Editing an antibody Fv against a bacterial anti-sigma factor antagonist

An arginine set between two leucines is the most distinctive residue of this site on a bacterial anti-sigma factor antagonist. It sits on a loop beside a largely hydrophobic helical surface, with aspartates at another edge.

Target: MMFSKTVEGDAIRIEISGQLDSMTAPELRPSFEALLQENPKRIVLDLSGLRLIDSSGVGAIVSLFKQVRAAGGAFEVVGVQGQPRSIFQVLRLDRVFNIA

Starting Fv: VH: DVQLQESGPSLVKPSQTLSLTCSVTGDSITRYFWSWIRKFPGNRLEYMGYVFFDGRTFYNPSLKSRISITRDTSKNQYYLDLNSVTTEDTATYYCANGLLEYWGQGTLVTVSA VL: DIVLTQSPATLSVTPGNSVSLSCRASQSIENLLHWYQQKSHESPRLLIKFASILLSGIPSRFSGSGSGTDFTLSINSVETEDFGMYFCQQVSDETFTFGGGTKLEIK

Structure prediction before any mutation:
């Protein structure tokens, strides 16, 4: 699992690639905590490199989404495909994350 | 790590409402979605439904007029209500996280006069 | 509804031999299939997620294969602790349907 962060104007682009599951989701906690302390106005979560997600991975993303939105920030998910897209669709998260 | 525990009556009379509680520790029920499953005598499993982190629900169409899944986020608990039970609702009831990676221990509910 | 058909219903095996359990879906579910083991008096335990991904802590003698409609759980060199019920489950739509199960028992 790989995590990267890029500042793009008023947005912060977060890229997660590989597998996001119970083994890898805890590795994101320090990065997400640091990100939230910046009070980001807009997050673009790019999942184009994500090949697998399970309940732990979904929970990590939902937690970030809720905290960003509670602080008044905008949050969107882009690039989701394959198994993660199917999981997002079956869980009706495409409407929550405004996935096009 | 997530732990789930079912609680409620072990015996319910026909026509009554079966009500169960799932207590969740190790995670917040507001971060994810949470499921109920049952196992009948004869080893048949049936997915009953879920409650979403934002309160939305899905119910198995075979149960939709009888089932209600609710939650109390302050107690980190979610609930199953199954109305108008018959002896055919005798089963072991499980709570589980959304994609069923973690299950409770299960509770046997017998529906009998 | 997506129907999952597991075969055989019962499989008798001598420890040390290998077995394969079949799960067939009534329509394509891609790789969105889970395999569970349930021993007597226990809750179901997830063995394999998404057709082929072995969960941490599950012995490597277990493996899963297949996509679309035909799926197989394989146990190489069955051990006495492996006897019990095995269920497949689709996670392709929110009905999350289970197969009828295969009982693995000692021959």
């Amino acid at each position: 699992m790989m995590f990267s962060k890029t500042v793009e104007g008023d947005a912060i682009r977060i890229e997660i690639s590989g597998q996001l599951d119970s083994m890898t989701a805890p590795e994101l906690r320090p990065s997400f905590e640091a990100l939230l302390q910046e009070n980001p106005k807009r997050i673009v979560l790019d999942l184009s490199g994500l090949r697998l997600i399970d309940s732990s991975g979904v929970g990590a993303i939902v937690s970030l989404f809720k905290q960003v939105r509670a602080a008044g920030g905008a949050f969107e998910v882009v690039g989701v495909q394959g198994q993660p897209r199917s999981i997002f669709q079956v869980l009706r998260l495409d409407r929550v994350f405004n996935i096009a | 790590d997530v732990q789930l525990q079912e609680s409620g009556p072990s015996l319910v009379k026909p026509s009554q409402t079966l009500s169960l509680t799932c207590s969740v520790t190790g995670d917040s029920i507001t971060r994810y979605f949470w499921s109920w499953i049952r196992k009948f005598p004869g080893n048949r499993l049936e997915y009953m439904g879920y409650v979403f982190f934002d309160g939305r629900t899905f119910y198995n169409p075979s149960l939709k007029s009888r089932i209600s899944i609710t939650r109390d986020t302050s107690k980190n608990q979610y609930y199953l209500d199954l109305n108008s039970v018959t002896t055919e609702d005798t089963a072991t009831y499980y709570c589980a996280n959304g994609l069923l990676e973690y299950w409770g221990q299960g509770t046997l509910v017998t529906v009998s006069a | 509804d997506i129907v999952l058909t597991q075969s055989p219903a019962t499989l008798s095996v001598t420890p040390g031999n290998s077995v394969s359990l079949s799960c067939r879906a009534s329509q394509s579910i891609e790789n969105l299939l889970h395999w569970y083991q349930q021993k007597s008096h226990e809750s179901p335990r997830l063995l394999i997620k998404f057709a082929s991904i072995l969960l941490s802590g599950i012995p490597s003698r277990f493996s899963g294969s297949g996509s679309g409609t035909d799926f197989t759980l394989s146990i190489n060199s069955v051990e006495t602790e492996d006897f019990g019920m095995y269920f497949c489950q689709q996670v392709s739509d929110e009905t999350f349907t289970f197969g009828g199960g295969t009982k693995l028992e000692i021959k």

Every structure and binding effect here is computed, not measured. Numbering runs sequentially along each chain, not by an antibody scheme. Binder residues carry VH or VL, and unmarked residues belong to the target. The reference is the best design so far, initially the starting Fv.

Trial 1. VH takes Y to F at position 32 and Y to M at 102; VL takes S to G at 92 and E to M at 94. VH Y32 hydrogen-bonds to S55 and lies against V58, VL E94 forms a salt bridge with R92, and the other two graze the target. Predicted binding after these edits is about the same, so the reference stays. VH F32 rests on S55, S56 and G59, and VL M94 on R92. Nonpolar contact may make up for the lost polar bonds.

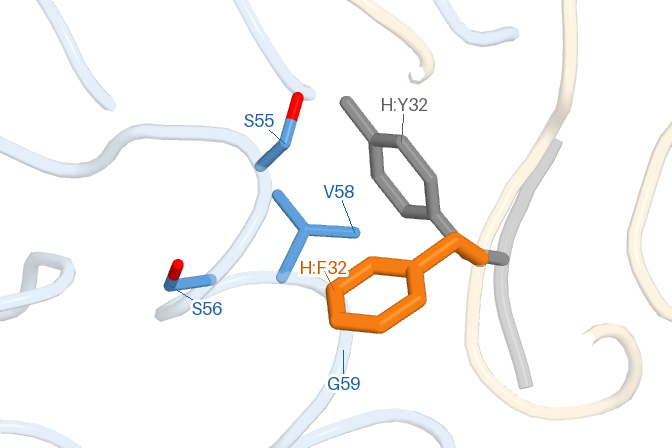
VH Y to F at position 32 beside S55, S56, V58 and G59, with the old side chain gray, the new one orange and the target blue. Each close-up shows one of several predicted models, with close polar atoms joined by dashes; the text follows the consensus of the predictions, so the two can differ.

Trial 2. VH takes F to K at position 33, F to V at 52 and L to W at 99. Both phenylalanines touch L91, VH F52 also reaches L93, and VH L99 lies against D54 and I87 while its backbone bonds to S55. For the complex, the prediction is strongly unfavorable. No reliable binding arrangement emerges. A charge beside L91 or an oversized ring at VH 99 could be responsible.

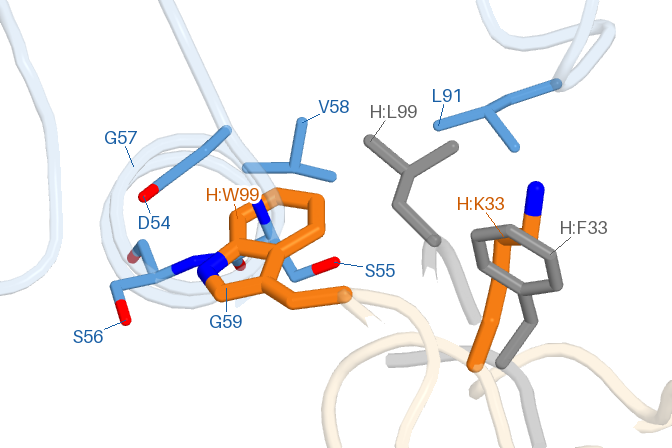
VH L to W at position 99 and F to K at 33, overlaid on the reference pose near D54, S55 and L91.

Trial 3. VH takes F to L at position 33, F to H at 52 and G to I at 98; VL takes E to S at 94. The phenylalanines cover L91, VH G98 skims S55, and VL E94 pairs with R92. These edits are expected to strengthen the complex, and all enter the reference. VH L33 and VH I98 meet L91, while VH H52 keeps the L93 contact and hydrogen-bonds to the L91 backbone. VL S94 and VH Y50 both bond to R92. Satisfying the loop's polar groups while covering its leucines plausibly helps, though no edit is isolated.

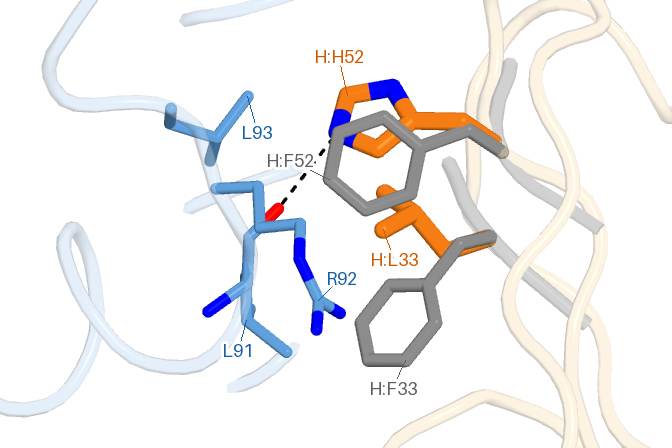
VH F to H at position 52 and F to L at 33, with L91, R92 and L93.

Trial 4. VH takes Y to W at position 32, D to P at 54 and R to N at 56; VL takes F to Y at 96. VH Y32 rests on G59, VH D54 grazes V96, VH R56 bonds to the R92 backbone, and VL F96 contacts V90. The edits make the Fv a much worse binder in the model, which cannot place it with confidence. Tryptophan may crowd the helix at G59, or proline may distort CDR-H2.

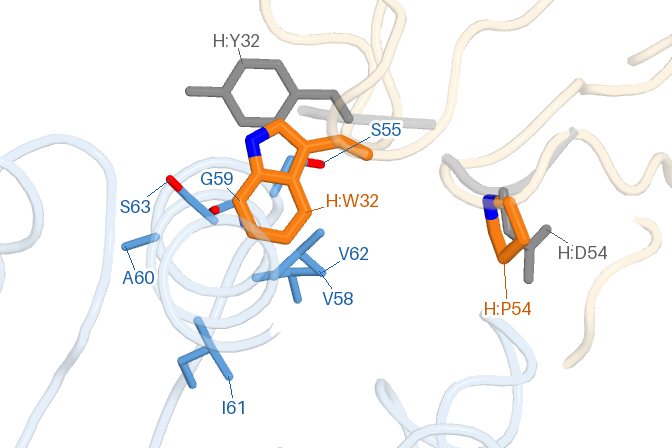
VH Y to W at position 32 and D to P at 54, overlaid on the reference pose near S55, V58, G59 and V62.

Trial 5. VH takes F to M at position 53 and R to D at 56; VL takes L to I at 32. VH F53 spreads over V62, F65, K66, L93 and V96, VH R56 holds the R92 backbone, and VL L32 brushes Q83, S86 and I87. Computed binding after these edits is weaker. VH M53 no longer reaches K66, VH D56 instead forms a salt bridge with R95, and VL S94 loses its bond to R92. The new charge pair apparently cannot repay the looser hold on the R92 loop.

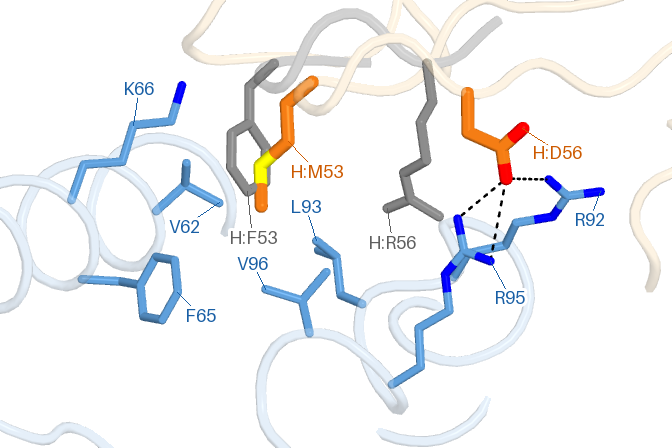
VH F to M at position 53 and R to D at 56, with V62, F65, K66, R92 and R95.

Trial 6. VH takes Y to R at position 50; VL takes K to Q at 49, S to T at 94 and F to W at 96. VH Y50 and VL S94 bond to R92, framework residue VL K49 pairs with D54, and VL F96 touches V90. Against this target, the set is predicted to be unfavorable. VL W96 still meets V90, but VH R50 makes no lasting contact, VL T94 only grazes R92, and VL Q49 bonds to Q83. Losing the salt bridge and several R92 contacts is the likely cost.

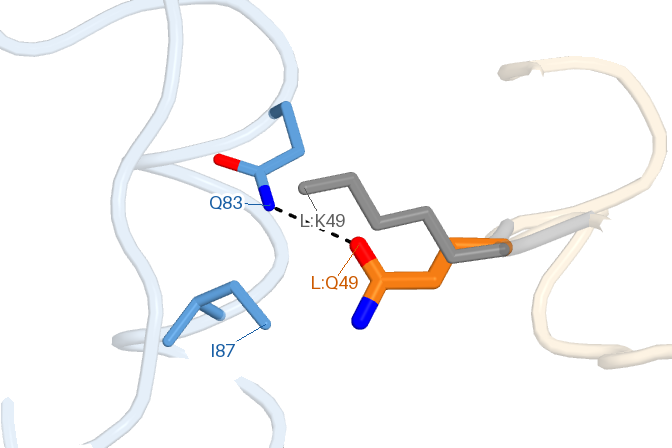
VL K to Q at position 49 near Q83 and I87, with the old binder overlaid on the new pose.

Trial 7. VH takes R to S at position 31 and I back to G at 98; VL takes S to K at 92. VH R31 skims G59, V62 and S63, VH I98 contacts L91, and VL S92 brushes V90. The edits are expected to strengthen the complex, and all are carried forward. The new residues hardly touch the target, and VL S94 loses its R92 bond, but VH Y32 now bonds to S55 and lies against V58 and L91. Removing bulk may let that neighbor settle. Evidently the isoleucine was not essential to trial 3's combination.

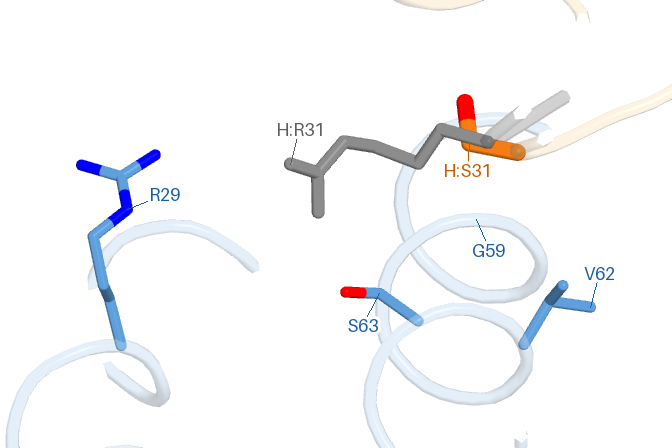
VH R to S at position 31, with R29, G59, V62 and S63.

Trial 8. VH takes S to R at position 31, L to P at 99 and E to F at 101; VL takes N to Y at 31. VH L99 contacts D54, I87 and L91, VH E101 bonds to the side chain and backbone of S55 despite the like charge of D54, and the other two are peripheral. The modelled Fv binds far worse and has no dependable pose. Earlier references tolerate VH R31, so suspicion falls on CDR-H3: proline lacks a backbone NH, and phenylalanine cannot replace the glutamate's hydrogen bonds.

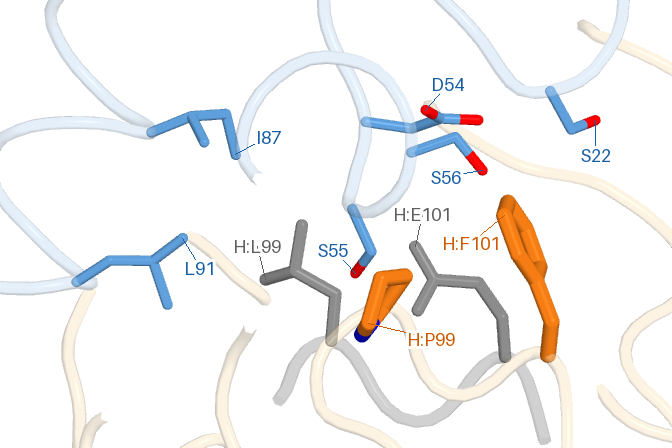
VH L to P at position 99 and E to F at 101, overlaid on the reference pose near D54, S55, I87 and L91.

Trial 9. VH takes R to D at position 56; VL takes L to I at 32 and S to D at 94. VH R56 bonds to the R92 backbone despite their shared charge, VL L32 skims the helix around S86, and VL S94 bonds to the V90 backbone. Predicted binding afterward is much weaker. VH D56 pairs with R95, VL D94 pairs with R92 and VL I32 meets Q83, while VH H52 leaves L93. The contacts hardly explain so large a drop, but added salt bridges clearly guarantee nothing.

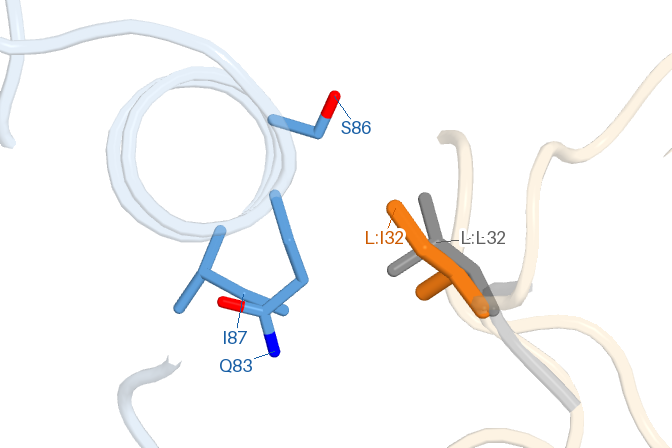
VL L to I at position 32, with Q83, S86 and I87.

Trial 10. VH takes L to V at position 99, and VL takes K to E at 49. The leucine sits among D54, I87 and L91, and the lysine forms salt bridges with D21 and D54. This pair is computed to be highly unfavorable, with no credible docking. Glutamate would face two like charges, and valine may be too short to fill the leucine's space.

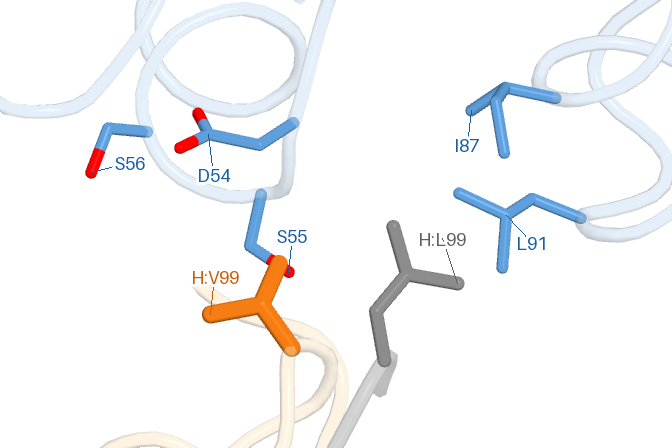
VH L to V at position 99, overlaid on the reference pose near D54, S55, I87 and L91.

Trial 11. VH takes D to A at position 54 and N to T at 97; VL takes E to Q at 30. The VH residues brush V96 and S55 respectively, and VL E30 hydrogen-bonds to S86. These edits are expected to weaken the complex. Neither new VH residue holds a contact, VL Q30 only grazes S86, and VH Y32 slips from S55, V58 and L91 toward G59. Both the lost S86 bond and that shift may contribute.

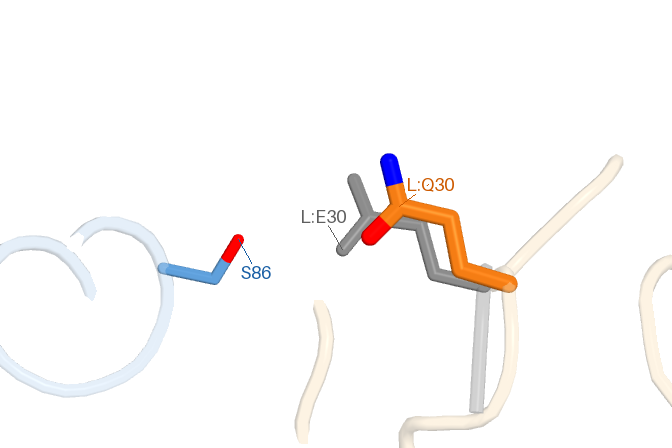
VL E to Q at position 30, with S86.

Trial 12. VH takes T to N at position 57 and L to S at 99. The backbone of VH T57 bonds to R92, and VH L99 touches D54, I87 and L91. By prediction, the edits make binding far worse, and no trustworthy pose is found. Serine probably leaves hydrophobic surface uncovered. Larger, smaller and more rigid replacements at VH 99 have now all accompanied large losses, though always alongside other edits.

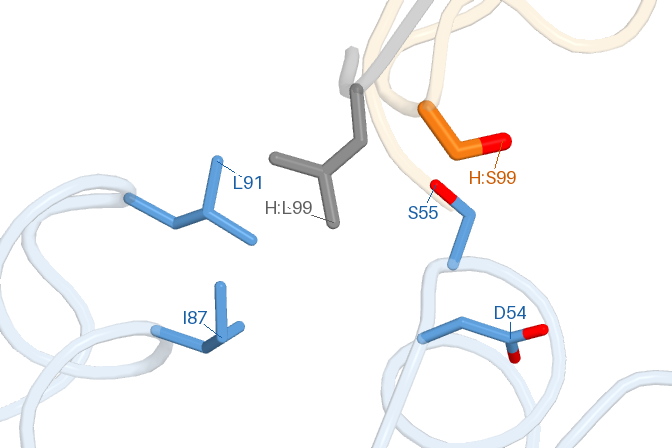
VH L to S at position 99, overlaid on the reference pose near D54, S55, I87 and L91.

Trial 13. VH takes Y to L at position 32, and VL takes T to N at 95. The tyrosine bonds to S55 and contacts V58 and L91, while the threonine has no steady contact. Modelled binding after these edits is stronger, and both join the reference. VH L32 lies against S55 and V58, VL N95 stays off the target, and VL S94 regains its R92 bond. A compact hydrophobe may suit this helix, which fits the earlier results with phenylalanine and tryptophan, although VL N95 could help indirectly.

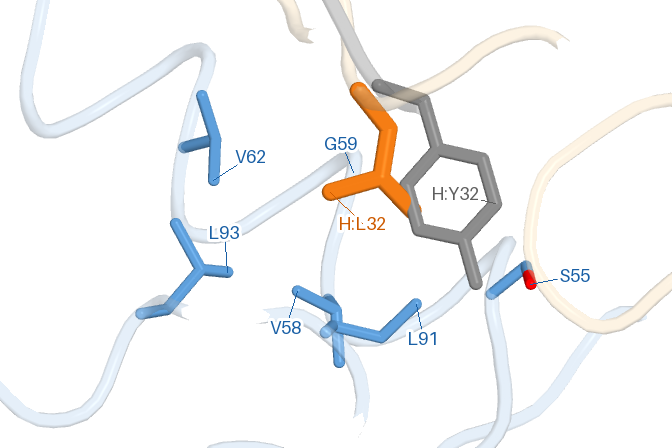
VH Y to L at position 32, with S55, V58, G59 and L91.

Trial 14. VH takes F to M at position 53; VL takes F to V at 50 and V to S at 91. VH F53 covers V62, K66 and L93, VL F50 spans L52, I53, D54 and I87, and VL V91 brushes V90. The computed effect on the complex is strongly unfavorable. VH M53 keeps only V62, VL V50 shifts to Q83 and S86, and VL S91 meets V90. The bonds from VH R56 to R92 and VH L99 to S55 disappear, suggesting that the rings help seat the whole Fv.

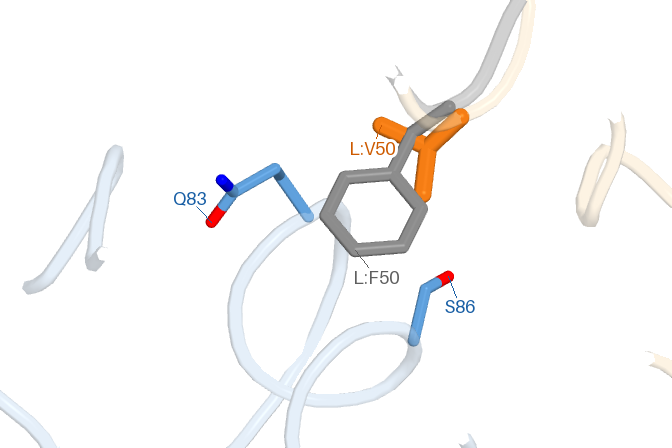
VL F to V at position 50 near Q83 and S86, with the old binder overlaid on the new pose.

Trial 15. VH again takes F to M at position 53; VL takes F to V at 50 and F to R at 96. The first two rings cover the patches around V62 and L52, and VL F96 rests on V90. These edits are expected to weaken the complex greatly. VH M53 retains V62 and L93, VL V50 contacts only S86, and VL R96 bonds to the V90 backbone but brings positive charge near R92. The same bonds vanish as in trial 14, pointing toward the shared edits without separating them.

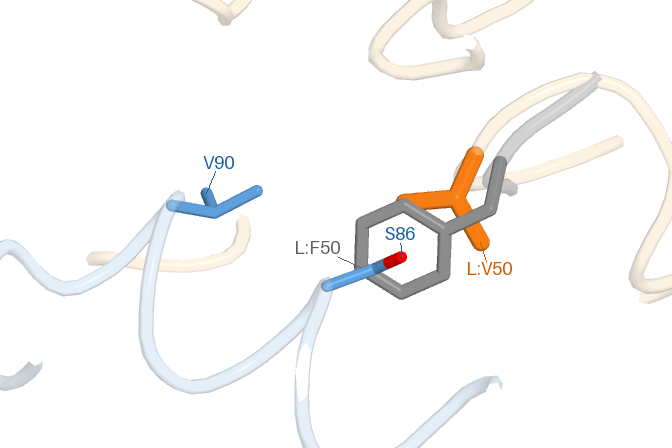
VL F to V at position 50 near S86 and V90, with the old binder overlaid on the new pose.

The best design overall comes from trial 13, with a confidently modelled interface and far better predicted binding than the start. It carries VH S31, L32, L33 and H52, and VL K92, S94 and N95.

Final Fv: VH: DVQLQESGPSLVKPSQTLSLTCSVTGDSITSLLWSWIRKFPGNRLEYMGYVHFDGRTFYNPSLKSRISITRDTSKNQYYLDLNSVTTEDTATYYCANGLLEYWGQGTLVTVSA VL: DIVLTQSPATLSVTPGNSVSLSCRASQSIENLLHWYQQKSHESPRLLIKFASILLSGIPSRFSGSGSGTDFTLSINSVETEDFGMYFCQQVKDSNFTFGGGTKLEIK

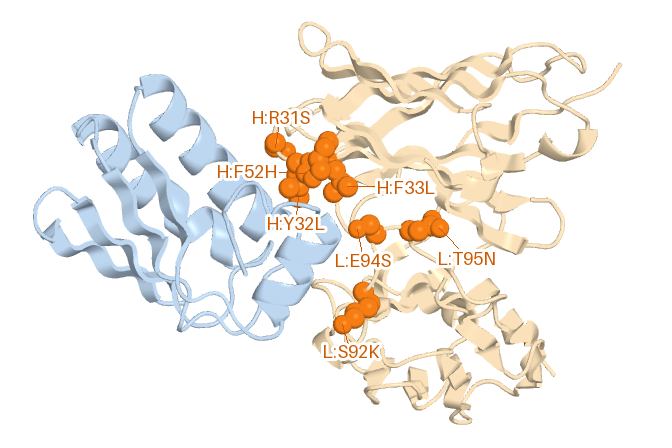
The final complex, with the target pale blue, the binder pale orange and side chains that differ from the start as orange spheres.

Since the edits come in groups, the preferences are inferences. The predictions favor leucines at VH 32, 33 and 99 to cover V58, I87 and L91, and phenylalanines at VH 53, VL 50 and VL 96 over V62, L52 and V90. Along the R92 loop, they favor backbone hydrogen bonds from VH H52, VH R56 and a small VL S94. Elsewhere they favor keeping VL K49 against D21 and D54, VH E101 on S55, and VL E30 on S86. They disfavor replacing VH L99, shrinking the flanking rings, putting charge or excess bulk on the hydrophobic center, and trading backbone bonds for new salt bridges.